# Recognizing a DUF3168 domain with a helical minibinder

The site on this DUF3168 domain-containing protein posed a problem of mixed chemistry. Aromatic and aliphatic side chains lay among charged groups and exposed backbone, so a 64-residue binder had to cover nonpolar surface without stranding polar atoms.

Target sequence: MGKVNVSDVYACIHSTLRQDPEIFAMLGLAADVSPEDLATKIQKRKKPQDFVQHNLPLITFYKNPGARGENYLEYRFIVDFDIYTQDDVELAVNIADRICQIFDDHYFWMPKGSVLKGEYVTGAEDDIDLENTYKYFTQICFTIGIDEYKEVF

Starting binder: SPMTSKELLEPMVEKFSAKHNLTPEEREELARELKEVYDENKGKSELAALRKFLKSFMKKVLAR

All structures and binding effects here were model predictions, and experiments might disagree. Each trial was compared with the parent sequence, the best design up to that point. Mutations always refer to the binder.

## Trial 1: K19Y/H20T/Y38L

After K19Y/H20T/Y38L, the predicted interface was far less stable. Binder Lys19 and His20 had hydrogen-bonded to the backbone of target Phe153 and Val152, and binder Tyr38 to target Tyr107. Losing these polar links may have mattered, but the variant could not be placed reliably.

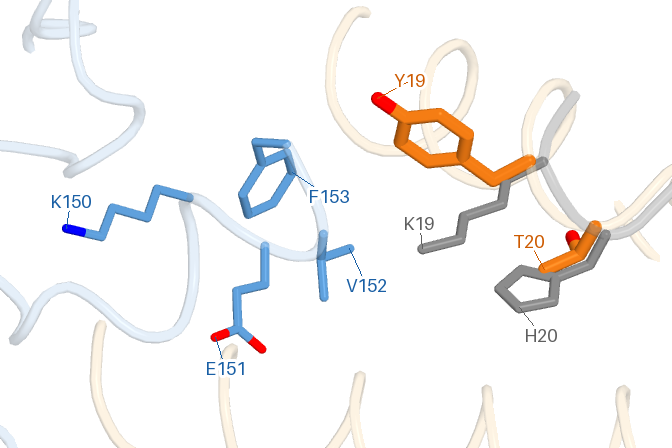
K19Y and H20T near target Val152 and Phe153, with old side chains gray, new ones orange and target residues blue. Dashes in these pictures mark polar contacts in a single prediction; some don't hold up in repeat predictions, and the text doesn't count them.

## Trial 2: P2F/L47A

P2F/L47A was a large loss for predicted binding. Binder Pro2 had rested against target Thr16, His106 and Phe108, and Leu47 against target Tyr107 and Val115. No dependable complex emerged, though alanine would be too short to fill leucine's space.

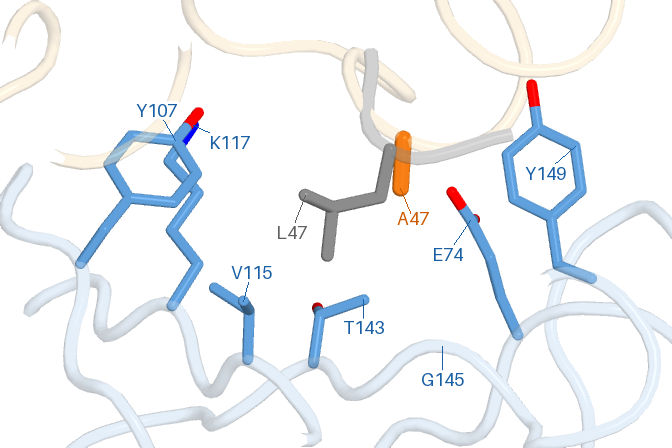
L47A among target Glu74, Tyr107 and Val115.

## Trial 3: E46F/L50I

Under E46F/L50I, computed affinity fell sharply, leaving the binding geometry uncertain. Binder Glu46 had formed a salt bridge with target Lys117 and a hydrogen bond with Tyr107, neither of which a phenyl ring can supply. Binder Leu50 had only grazed target Tyr149, making the lost carboxylate the likelier cause.

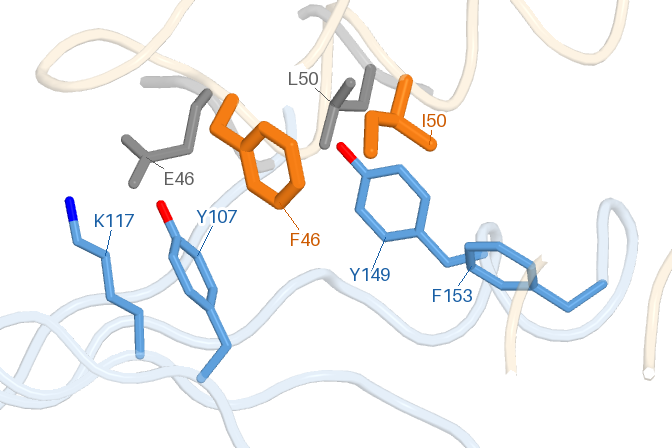
E46F and L50I with target Tyr107, Lys117 and Tyr149.

## Trial 4: M3Y/L8S

The modelled interface after M3Y/L8S was much weaker, with no well-defined arrangement. Binder Met3, in the N-terminal loop, and Leu8, in helix 1, had together covered target Tyr107, Phe108, Trp109 and Val115. A rigid ring and a small polar group plausibly suited this nonpolar patch poorly.

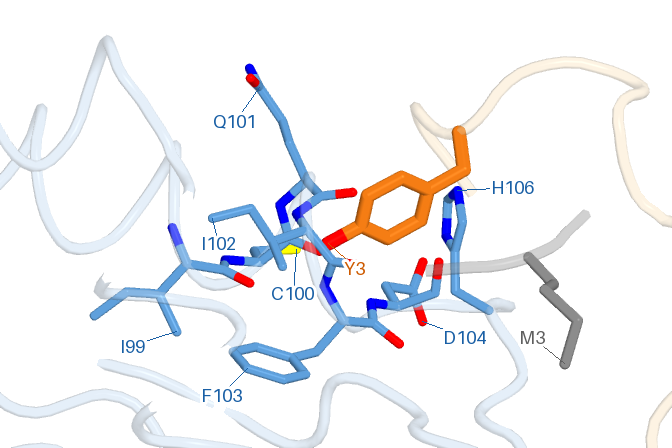
M3Y near target Ile102, Phe103 and His106, with the variant superimposed on the earlier design's pose.

## Trial 5: L50V/M58R

L50V/M58R was a gain for predicted binding and became the parent sequence. In helix 3, Val50 packed against target Tyr149 more substantially than leucine had. Arg58 kept methionine's contact with target Val152 and added a hydrogen bond to the Glu151 backbone. Either change could have outweighed the loss of binder His20's hydrogen bond.

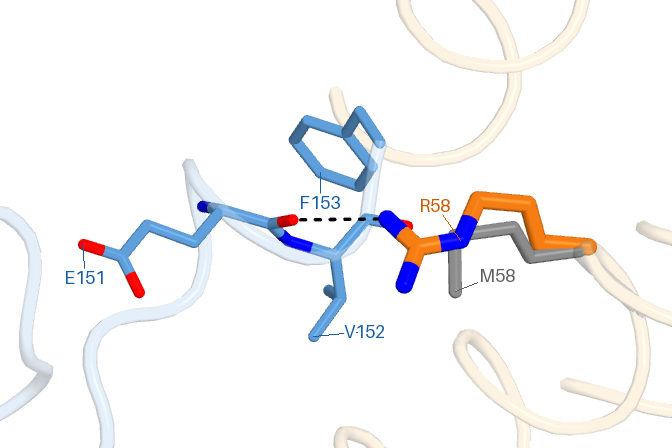
M58R beside target Glu151, Val152 and Phe153.

## Trial 6: L47I/K52L

Under L47I/K52L, predicted affinity held steady, and the parent sequence was retained. Binder Ile47 kept target Val115, gave up Tyr107, and reached Thr143 and the Glu74 backbone. Binder Leu52 settled against target Leu73, which lysine had only brushed. The gains and losses apparently balanced.

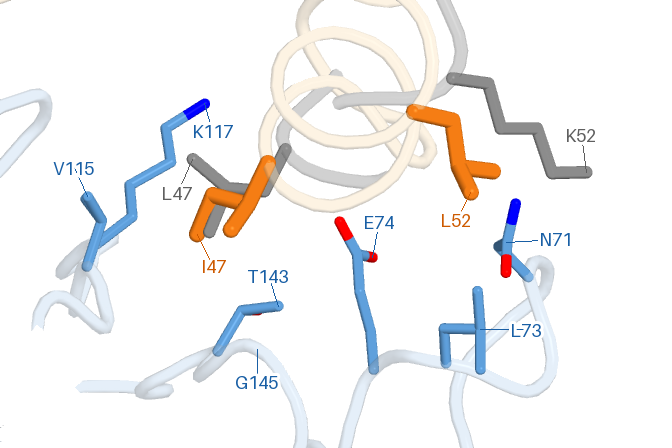
L47I and K52L with target Leu73, Glu74, Val115 and Thr143.

## Trial 7: S5A/R51I

After S5A/R51I, the predicted interface was more stable, and both mutations were carried forward. Binder Arg51 had by then paired with target Asp147. Isoleucine gave up that salt bridge but lay against target Glu148, Tyr149 and Val152, suggesting that compact nonpolar packing served better here. Binder Ala5 remained marginal to target Tyr107, although it may have stabilized helix 1.

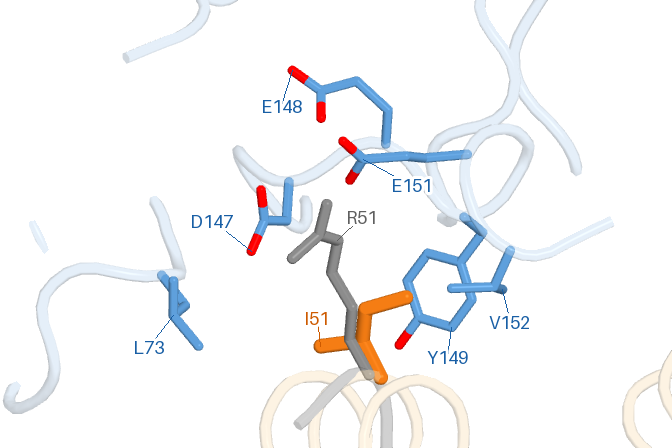
R51I among target Asp147, Glu148, Tyr149 and Val152.

## Trial 8: K19E/H20I/S45N

K19E/H20I/S45N was a loss for modelled binding. Binder Lys19 had packed against target Phe153 and hydrogen-bonded to its backbone, whereas glutamate, unable to donate that bond, hardly reached it. Binder Ile20 lost histidine's faint contact with target Val152, and Asn45 lacked serine's hydrogen bond to target Asn71. The cost may have been shared.

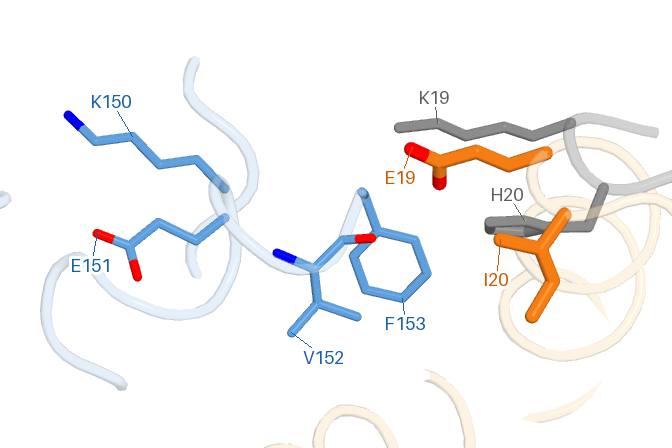
K19E and H20I near target Val152 and Phe153.

## Trial 9: P11S/K15R/K52L

Under P11S/K15R/K52L, computed affinity rose, giving a new parent sequence. Binder Pro11 had made no lasting contact, but serine packed against target Trp109 and hydrogen-bonded to it. Binder Arg15 spanned target Trp109 and Phe153, where lysine had reached only the latter. Leu52 simply kept an existing contact with target Leu73, so the helix 1 mutations were the likelier contributors.

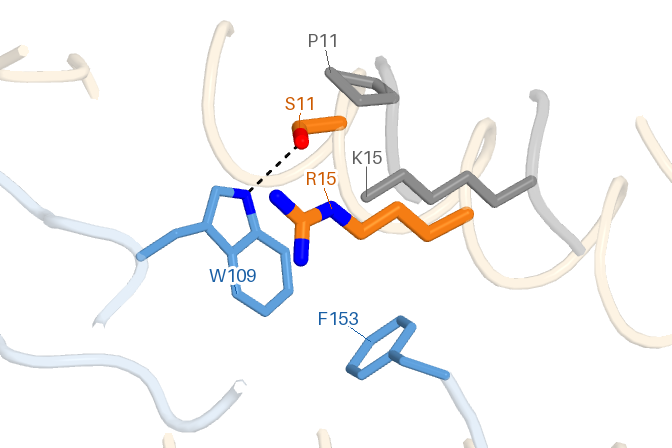
P11S and K15R beside target Trp109 and Phe153.

## Trial 10: P2L/M3F/E46Y

The predicted interface after P2L/M3F/E46Y was far less stable. Binder Leu2 traded target Thr16 for Ile102, Phe3 lost methionine's contact with target Phe108, and Tyr46 lacked glutamate's bonds to target Lys117 and Tyr107. The salt bridge from binder Lys42 to target Asp105 also vanished, suggesting that a whole polar network had loosened.

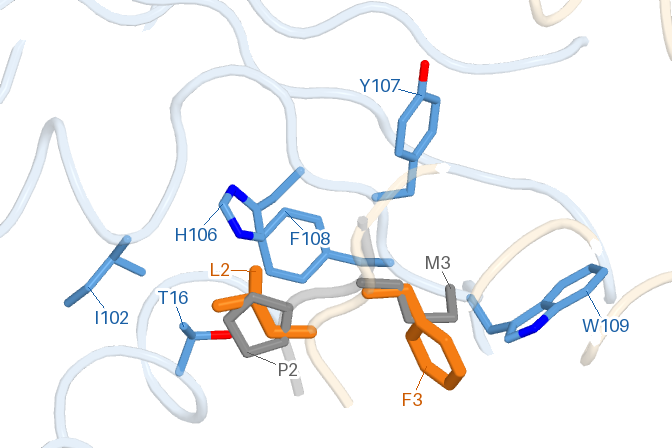
P2L and M3F with target Ile102, His106, Tyr107, Phe108 and Trp109.

## Trial 11: L8V/K42R/E46R

L8V/K42R/E46R was a setback for predicted binding. The shorter Val8 retained target Tyr107 but no longer reached Trp109 or Val115. Binder Arg42 dropped lysine's salt bridge with target Asp105, and Arg46 put positive charge beside target Lys117, replacing attraction with probable repulsion. Any of these could have contributed.

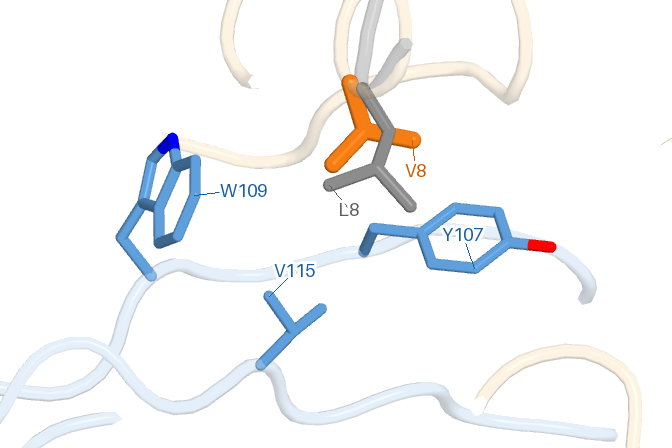
L8V facing target Tyr107, Trp109 and Val115.

## Trial 12: M3Y/L47H

Under M3Y/L47H, modelled affinity dropped steeply. Binder Tyr3 preserved the backbone pairing with target Tyr107 but missed Phe108. Binder His47 hydrogen-bonded to target Tyr107 while abandoning leucine's contacts with Glu74, Val115 and Thr143. The new bond appeared to be poor compensation for the lost packing.

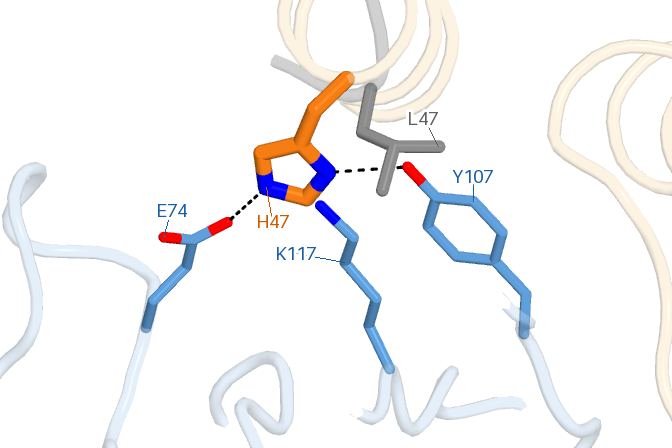
L47H near target Glu74, Tyr107 and Lys117, with the old binder superimposed on the new pose.

## Trial 13: S1G/L52Q

After S1G/L52Q, the computed interface was about as stable as before, and neither mutation was kept. Binder residue 1 only skimmed target Tyr107 and Phe108 in either form. Gln52 packed against target Leu73 as leucine had, suggesting that this contact did not require a hydrophobic side chain.

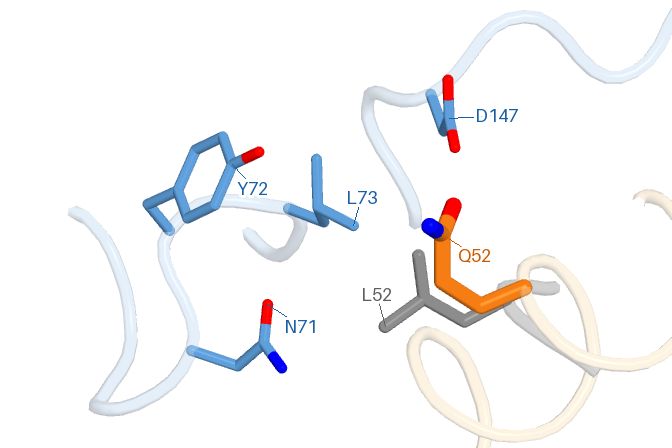
L52Q near target Asn71 and Leu73.

## Trial 14: L8N/F16M

L8N/F16M was a large loss for predicted binding, and its position on the target was unresolved. Binder Leu8 had covered target Tyr107, Trp109 and Val115, while Phe16 had met target Val152 and Phe153. A polar amide and a flexible thioether may have weakened both hydrophobic footholds of helix 1.

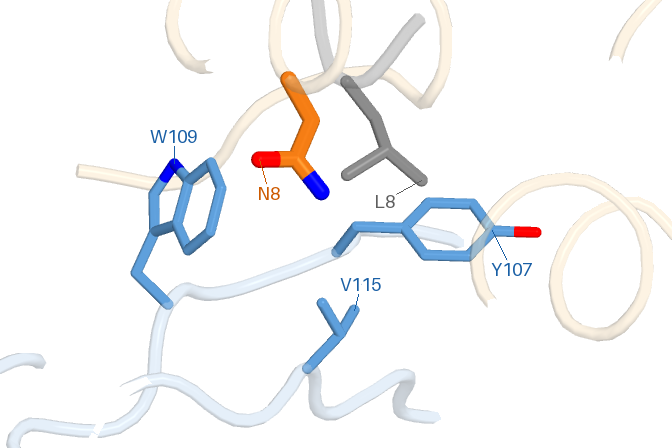
L8N with target Tyr107, Trp109 and Val115.

## Trial 15: Y38R/L52F

Under Y38R/L52F, expected affinity was essentially unchanged, so the parent sequence stood. In helix 2, Arg38 kept tyrosine's hydrogen bond to target Tyr107 and gained a salt bridge with Asp105, perhaps offset by lost ring packing and the nearby charge of target Lys117. Binder Phe52 left target Leu73 with no evident penalty.

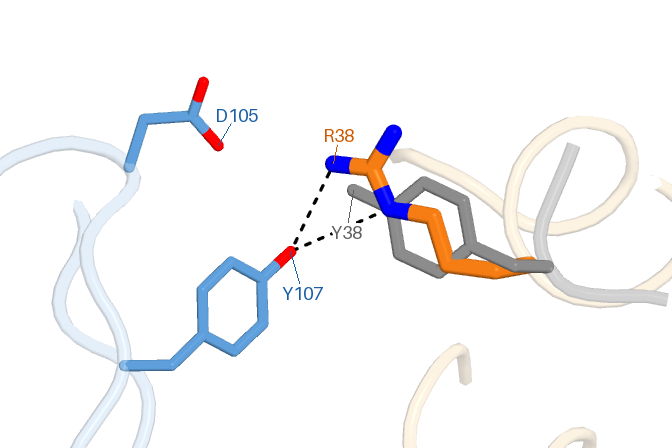
Y38R beside target Asp105 and Tyr107.

## Trial 16: M3I/M12E/K44W

The predicted interface after M3I/M12E/K44W was much less stable. Binder Ile3 lost target Phe108, and Glu12 exchanged methionine's packing on target Trp109 and Phe153 for a salt bridge with Lys150. Binder Ser11 and Arg15 also lost contacts with those rings. Trp44, replacing a lysine that hardly met the target, gained a backbone hydrogen bond to target Arg76, but uncovering the aromatic surface probably cost more.

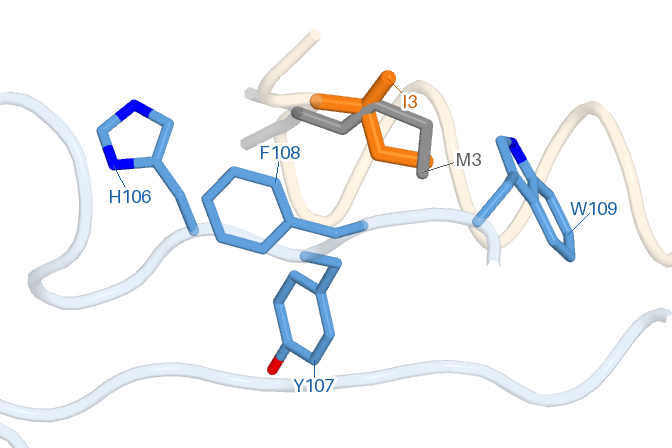
M3I with target Tyr107, Phe108 and Trp109.

## What the target favored

The best design came from trial 9. It carried S5A/P11S/K15R/L50V/R51I/K52L/M58R and was predicted, with a confidently modelled interface, to bind far better than the starting design.

Final binder: SPMTAKELLESMVERFSAKHNLTPEEREELARELKEVYDENKGKSELAAVILFLKSFRKKVLAR

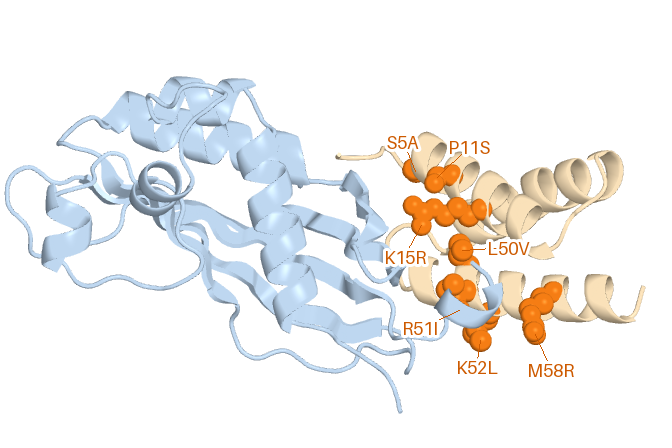
The final complex, with the target pale blue, the binder pale orange and side chains that differ from the start shown as orange spheres.

Every trial combined mutations, so individual preferences remained inferences. The predictions chiefly favored aliphatic cover for the target strands bearing Tyr107, Phe108, Trp109 and Val115. Binder Met3 reached Phe108 where ringed or branched replacements did not, position 8 appeared to need leucine's length and nonpolarity, and position 47 suited leucine or isoleucine.

Across target Trp109 and the C-terminal Tyr149, Val152 and Phe153, the models favored hydrophobic binder residues Met12, Phe16, Val50, Ile51 and Leu54. Polar groups served at the margins: binder Ser11 and Arg15 met target Trp109, while Lys19 and Arg58 donated hydrogen bonds to the target backbone.

The favored charge pattern placed binder Glu46 against target Lys117 and Lys42 against target Asp105, with a hydrogen-bonding residue at binder position 38 facing target Tyr107. Binder positions 1 and 52 appeared tolerant. The predictions argued against shrinking residues 8 or 47, putting polar groups at 8, 12 or 47, and removing the negative charge at 46.